# Substitutions in a nanobody against a Cytophagales copper ion binding protein

The target was a copper ion binding protein from Cytophagales, or possibly one domain of it.

Target sequence: MIDLKVSDWPGQSDIFQTVEFQTIELPVKGMTCSGCESHVTHAVGELAGVKEVKASYEKGNAIVKYDPDKVEKDKIVEAINKTGYKVVEKPNNQ

Starting nanobody, numbered sequentially rather than by an antibody scheme: EVQLVESGGGVVQPGGSLRLSCVASRIDFSENNFAWYRQTPGNQRDWLATIDIHGDTHYADSVKGRFTVSRDNAKNTVYLQMNSLRPEDTALYYCRDNFYDYWGQGTLVTVSS

In silico complex, binder last:
Amino acid sequence: MIDLKVSDWPGQSDIFQTVEFQTIELPVKGMTCSGCESHVTHAVGELAGVKEVKASYEKGNAIVKYDPDKVEKDKIVEAINKTGYKVVEKPNNQ
Amino acid sequence: EVQLVESGGGVVQPGGSLRLSCVASRIDFSENNFAWYRQTPGNQRDWLATIDIHGDTHYADSVKGRFTVSRDNAKNTVYLQMNSLRPEDTALYYCRDNFYDYWGQGTLVTVSS
């Protein structure tokens, strides 16, 4: 009978986890100025697990780099929508 | 384990200035965004300012033009320069690492005669 517990395993199941970031581009309707960009940037950037946010009213988008283990894409979309601007969910296809 | 330590709080007269510091340790400081918040008794913490890894800054309307956030990556320090202070700025001021949702213990600012 082995005295070793699972907890005594060279218990590295979580120590070798590197942060893997995802980058998404979200089309955003309603931003018209740099103040609008700051509002989106704050709302998304305060979510734990968001590494970078770049909102552009000129491009009509928000580019978000995040850790998918800490935050889900749906939470990022929800945060933008709560600002009063709207993520456009339509595919790039017309 | 990440540690954030705020300092520089104190008592100032209305119209005065203070500079708060937040020293971060055990973190790759240059790779993280930081924010300042404040809290009065009985209220939620209010966001004040954020500075990202590129040095870009964003401010709440209530402090825009009076407060300036900055960072010094060589010193692992985030600053909040507070000018034109008002009695309503009296609060406990917190530094936050947004990515990890880590908070300092806060530094008290009192604006009164």

All structures and binding effects described here came from computation, and none was measured.

## CDR3 and the target's helix

With Asn98Gln in the starting nanobody, which served as the first reference, predicted binding dropped sharply. In CDR3, Asn98 had donated a hydrogen bond to the backbone of target Gly45 and rested against target Glu46. Glutamine carries the same amide one carbon further out, which may have spoiled that geometry. The mutant could not be placed reliably on the target and was set aside.

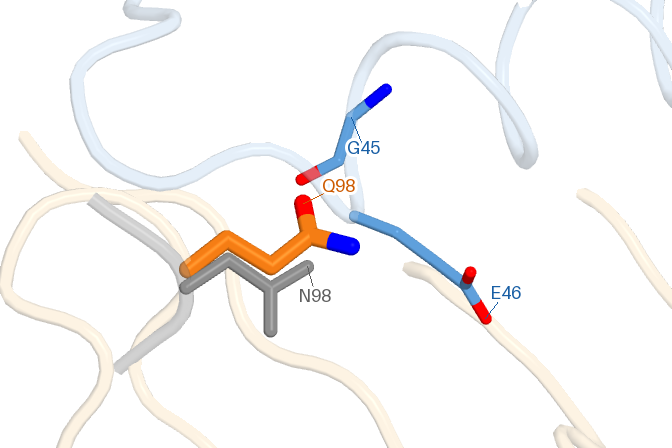
Asn98Gln beside target Gly45 and Glu46, with the old side chain in gray, the new one in orange and target residues in blue. Throughout, dashed lines are the polar contacts of just the one model drawn; only those that persist from model to model count as bonds in the text.

## CDR1 and CDR2 along the target's strand and helix

Asp28Glu/Asn32His, when placed in the reference, appeared unfavorable to predicted binding. Neither CDR1 residue had contributed much directly: Asp28 had no lasting contact, and Asn32 only grazed target Lys51. The mutant's position on the target became uncertain, which such sparse contacts did not explain. An altered loop shape was one possibility, and the pair was dropped.

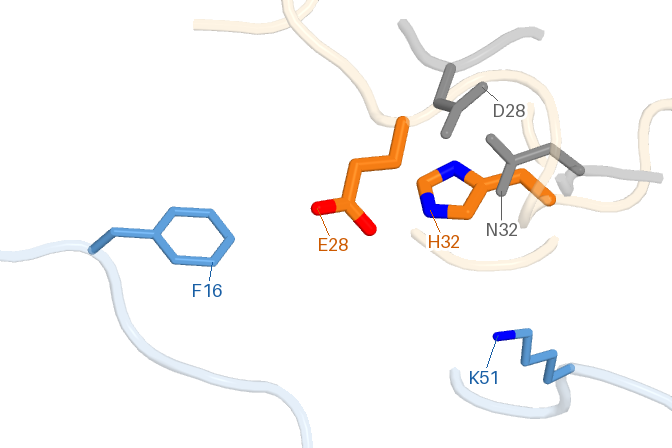
Asp28Glu/Asn32His with target Phe16 and Lys51.

Asn32His/His54Arg made modelled binding much weaker. In CDR2, His54 had formed a hydrogen bond with target Glu52. Arginine might seem a natural partner for a glutamate, but it is longer and more flexible than histidine, and no dependable complex emerged. The loss exceeded that of the previous mutant, which also carried His32, casting suspicion on Arg54 without isolating it. The reference stayed as it was.

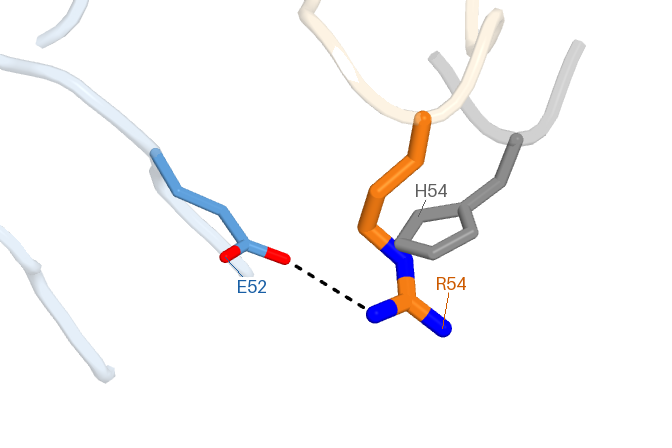
His54Arg with target Glu52.

Relative to the reference, Thr50Arg/His58Ile made the predicted interaction much stronger. Both positions lay in CDR2. Thr50 had made no persistent contact, whereas the longer Arg50 reached target Gly45, lay against it and donated a hydrogen bond to its backbone. Because glycine has no side chain, it leaves the helix backbone unusually accessible.

His58 had rested on target Ser38 and Thr41, with a hydrogen bond to the serine. Ile58 gave up that bond but covered both residues and target His42 as well, suggesting that nonpolar coverage suited this face of the helix. The gain could not be divided between the substitutions, and the double mutant became the reference.

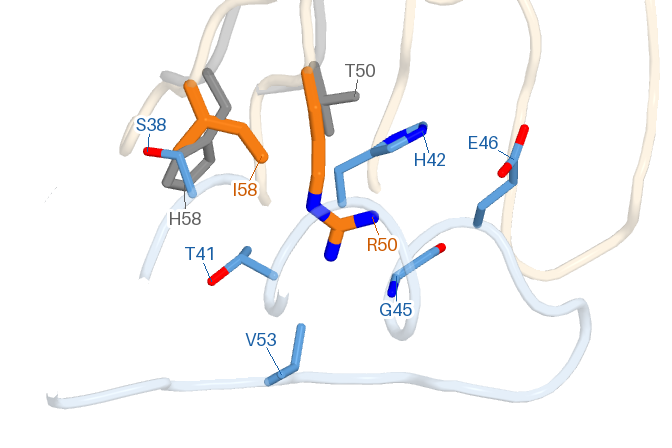
Thr50Arg/His58Ile with target Ser38, Thr41, His42, Gly45, Glu46 and Val53.

## CDR3 and its neighbors around target Gly45 to Lys51

Given Asn98Phe, computed binding fell steeply. Asn98 had still been bonded to the backbone of target Gly45 in the new reference. Phenylalanine cannot make that bond, and its rigid ring may have crowded the end of the helix. The mutant found no well-defined placement, so Asn98 stayed.

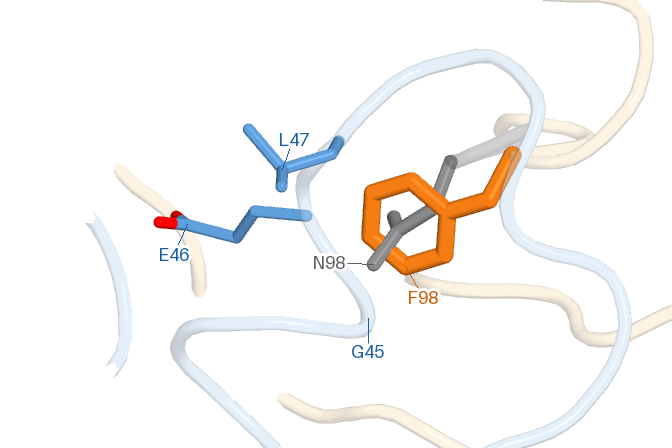
Asn98Phe with target Gly45, Glu46 and Leu47.

In the models, Asn33Gln/Tyr100Trp seemed strongly unfavorable to binding. In CDR1, Asn33 had made a hydrogen bond to the backbone of target Lys51, while the longer Gln33 bonded to the backbone of target Gly45 and Val50 instead. In CDR3, Trp100 leaned on target Lys70 as the tyrosine had.

Meanwhile, binder Arg50 lost both its hydrogen bond and its packing with Gly45. Gln33 may have displaced it, although a cost from the tryptophan could not be excluded. The mutant was discarded, a reminder that new hydrogen bonds can come at the expense of existing ones.

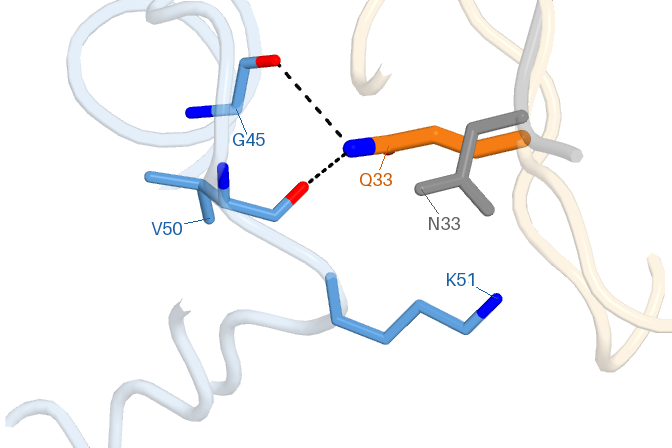
Asn33Gln with target Gly45, Val50 and Lys51.

Arg50Val/Phe99Tyr was predicted to make binding far weaker. Valine was presumably too short to replace the contacts of Arg50 with target Gly45. In CDR3, Phe99 had nestled among target Phe21, Gly49, Val50, Lys51, Asp67 and Lys70, with a backbone-to-backbone hydrogen bond to Gly49. Tyrosine would add a hydroxyl to that site, where it would need both room and a partner. Either substitution could have explained why the complex became poorly defined, and neither was kept.

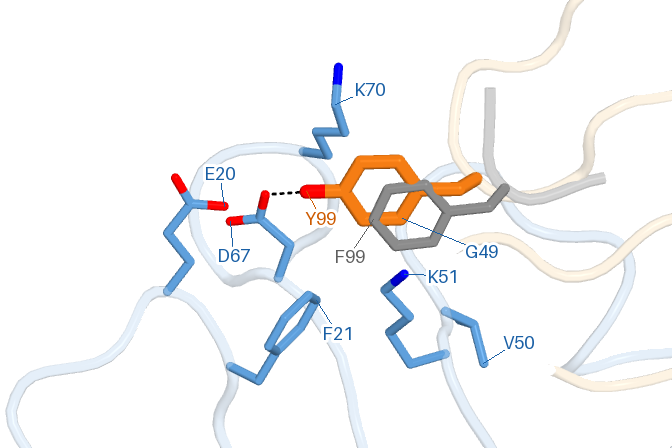
Phe99Tyr with target Glu20, Phe21, Gly49, Val50, Lys51, Asp67 and Lys70.

Compared with the reference, Asn98Gln/Asp101Val strengthened the computed interaction. Gln98 lost the asparagine's hydrogen bond to target Gly45 and only skimmed the stretch from Gly45 to Ala48. Further along CDR3, Asp101 had scarcely reached target Ala48, whereas Val101 settled against it. A small hydrophobic side chain suits an alanine methyl group better than a carboxylate does.

Asn98Gln alone had been very costly in the starting design, so Val101 was the more plausible source of the gain. However, the background now also held Arg50 and Ile58, which may have made the asparagine dispensable. Both substitutions entered the reference.

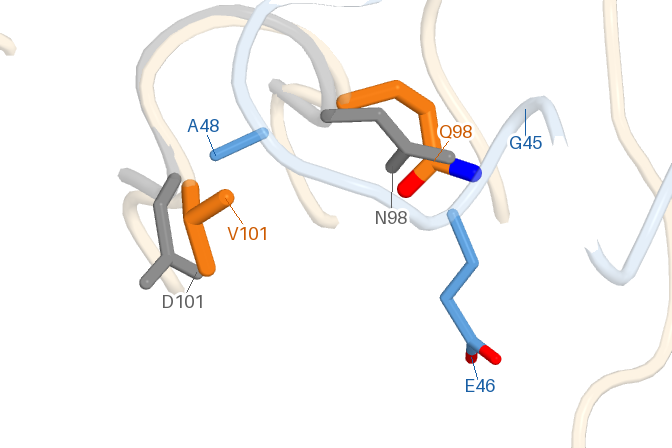
Asn98Gln/Asp101Val with target Gly45, Glu46 and Ala48.

## Contacts with target Glu46 and Glu52

With His54Met/Arg96His, predicted binding declined greatly. Methionine offered no comparable replacement for the hydrogen bond from His54 to target Glu52. In CDR3, Arg96 had bonded to the backbone of target Glu46, which the shorter histidine probably could not reach. With both polar links altered at once, the mutant had no trustworthy placement and was not adopted.

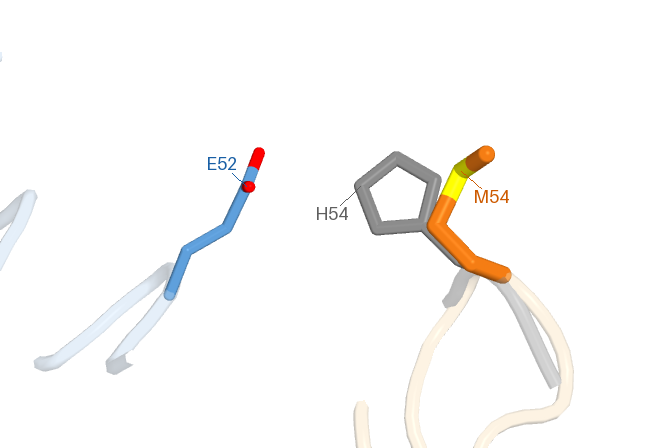
His54Met with target Glu52, with the mutant superimposed on the earlier design's pose.

Ile53Leu, introduced into the reference, appeared favorable to modelled binding. This CDR2 residue lay against target Glu52 both before and after the change. The difference showed next door, where binder His54 now pressed against Glu52 in addition to its hydrogen bond. Leucine branches one carbon further from the backbone than isoleucine, which may have let the loop sit more snugly. This mutant became the reference.

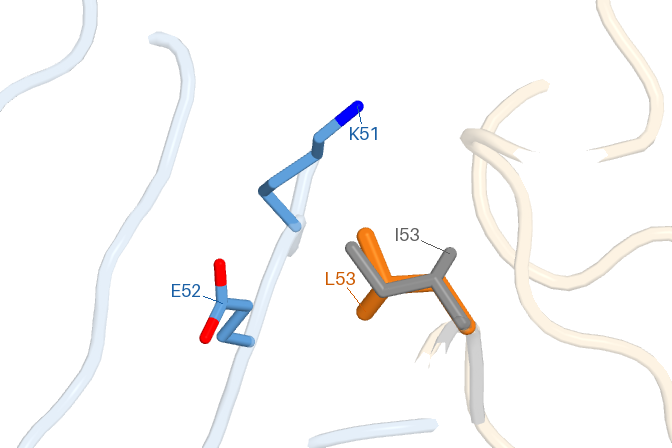
Ile53Leu with target Lys51 and Glu52.

His54Leu/Arg96Lys made the expected binding much weaker. Leu54 kept neither the hydrogen bond nor the packing with target Glu52. Lys96 preserved the positive charge but only brushed target Glu46, losing the backbone bond, so the reach and shape of arginine may have mattered more than charge. A new salt bridge between binder Asp56 and target Lys54 did not compensate, and the reference was retained.

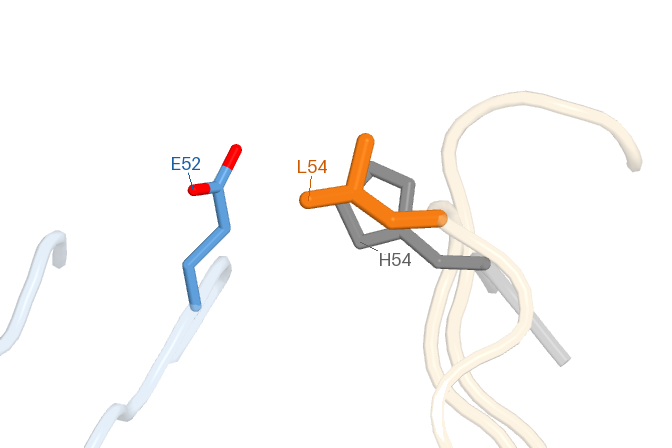
His54Leu with target Glu52.

## The site around binder Phe99 and the helix face

Against the reference, Arg50Lys/Phe99Trp greatly weakened the predicted interaction. By this stage Arg50 made only glancing contact with target Thr41, Gly45 and Val53, while Phe99 still occupied its site between target Phe21, the Gly49 to Lys51 segment, Asp67 and Lys70. Tryptophan may have been too large there, but lysine could also have contributed. The binding arrangement was left unresolved, and the pair was dropped.

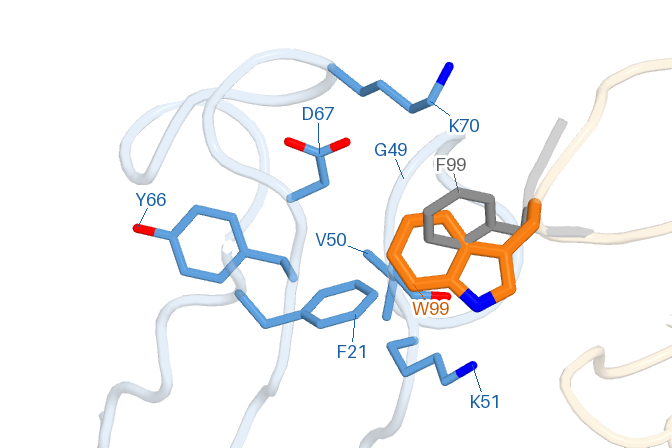
Phe99Trp with target Phe21, Gly49, Val50, Lys51, Tyr66, Asp67 and Lys70, with the mutant overlaid on the earlier design's pose.

Given Ile58Trp, computed binding dropped sharply. Ile58 had fitted against target Ser38, Thr41 and His42, and no convincing complex formed with tryptophan in its place. Since histidine and isoleucine had both been accommodated, the bulk of the double ring was the likely obstacle. Ile58 stayed.

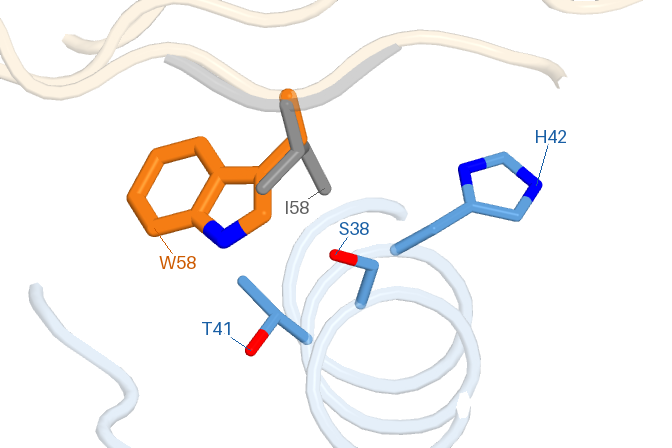
Ile58Trp with target Ser38, Thr41 and His42, with the mutant overlaid on the earlier design's pose.

## Around target Lys51, Glu52 and Gly45

Leu53Lys/His54Asn seemed highly unfavorable to predicted binding. Leu53 and His54 had together covered target Glu52, with the histidine supplying a hydrogen bond. In principle lysine could pair with the glutamate and asparagine could bond to it, yet the mutant had no reliable placement. Lost packing, or repulsion from the nearby target Lys51, may have been responsible. Neither substitution was carried forward.

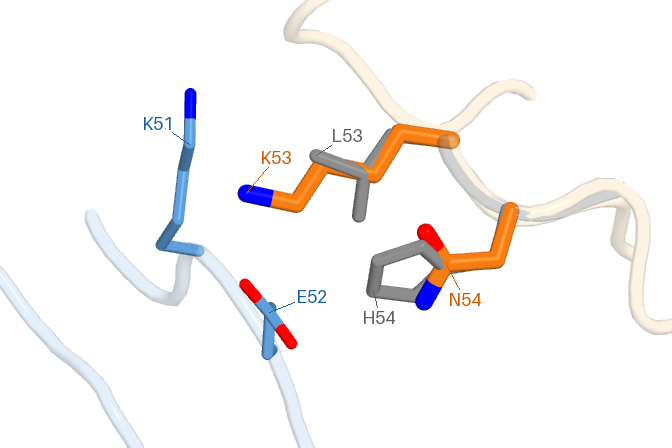
Leu53Lys/His54Asn with target Lys51 and Glu52, with the mutant superimposed on the earlier design's pose.

Glu31Tyr made modelled binding far weaker. In the reference, this CDR1 glutamate held target Lys51 through both a backbone hydrogen bond and a salt bridge. Tyrosine could in principle keep the backbone bond, but it lacks the negative charge, which suggested that the charge pairing mattered. The mutant's orientation on the target was uncertain, and Glu31 was kept.

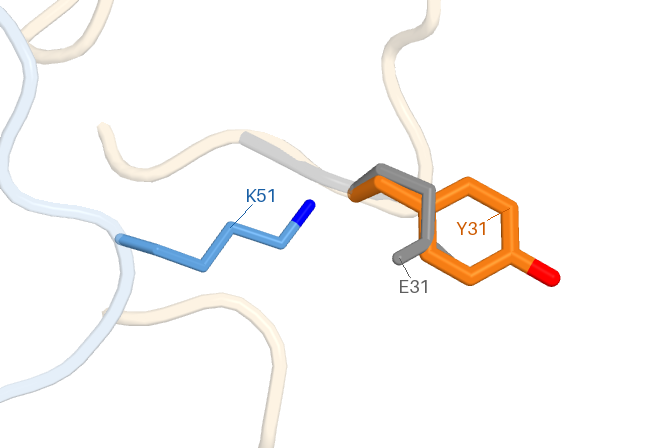
Glu31Tyr with target Lys51, with the mutant overlaid on the earlier design's pose.

Relative to the reference, Arg50Thr made the computed interaction much weaker. Restoring the original threonine left no well-defined complex, and so isolated Arg50 as important in this background. Its faint contacts with target Thr41, Gly45 and Val53 did not account for so large an effect. It may have filled space or supported neighboring binder side chains, and it remained in place.

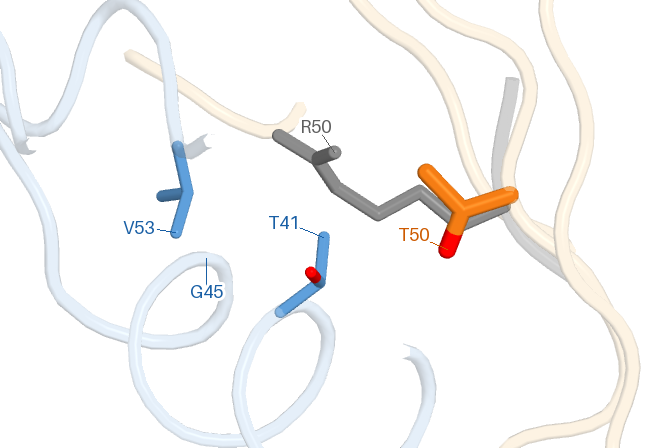
Arg50Thr with target Thr41, Gly45 and Val53.

With Leu53Ile/Val101Trp, predicted binding fell steeply, and the mutant could not be positioned with any certainty. Returning to isoleucine beside target Glu52 undid an earlier gain, but Ile53 had been compatible with a well-defined complex before. Suspicion therefore fell mainly on Trp101, which may have been too bulky for the spot where valine met target Ala48. The reference was unchanged.

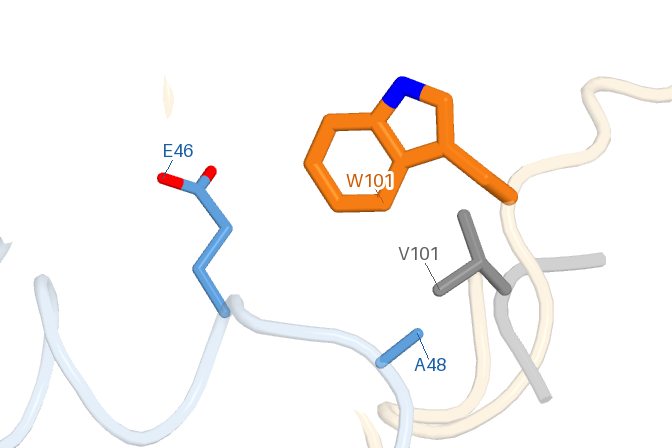
Val101Trp with target Glu46 and Ala48, with the mutant superimposed on the earlier design's pose.

## The resulting interface

The best design carried Thr50Arg/Ile53Leu/His58Ile/Asn98Gln/Asp101Val. It was predicted to bind much more strongly than the starting nanobody, and its interface was modelled with confidence.

Final sequence: EVQLVESGGGVVQPGGSLRLSCVASRIDFSENNFAWYRQTPGNQRDWLARIDLHGDTIYADSVKGRFTVSRDNAKNTVYLQMNSLRPEDTALYYCRDQFYVYWGQGTLVTVSS

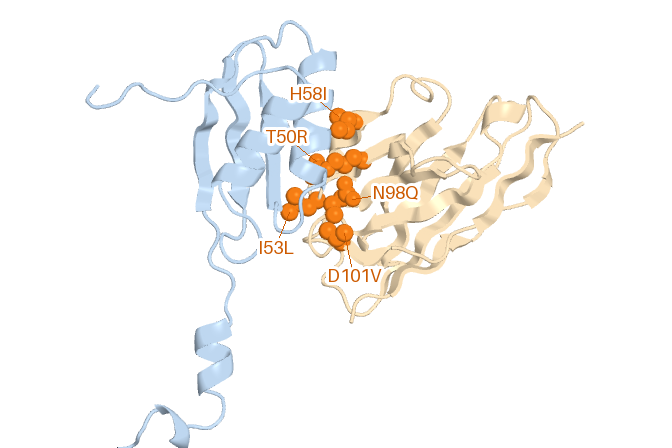
The whole final complex, with the target in pale blue, the binder in pale orange and the side chains that differ from the start as orange spheres.

Along the target's helix, the predictions favored a medium-sized hydrophobic residue, binder Ile58, over target Ser38, Thr41 and His42, with framework Trp47 also against His42. They favored the long Arg50 near target Gly45, while binder Tyr37 and Arg96 supplied hydrogen bonds to target Glu46. Binder position 98 depended on context, accepting glutamine only alongside other substitutions.

Beyond the helix, the favored design placed binder Phe99 in the site around target Phe21, Gly49 and Val50, Tyr100 against target Lys70, and the compact, nonpolar Val101 on target Ala48. On the target's strand, Lys51 was best met by the acidic Glu31 and the short amide of Asn33, and Glu52 by Leu53 together with the hydrogen-bonding ring of His54.

The predictions argued against large aromatics at binder positions 31, 58 and 98, and against shortening Arg50. On the less direct evidence of double mutants, they also disfavored enlarging Asn33, Phe99 or Val101 and replacing His54 or Arg96, even with chemically similar residues.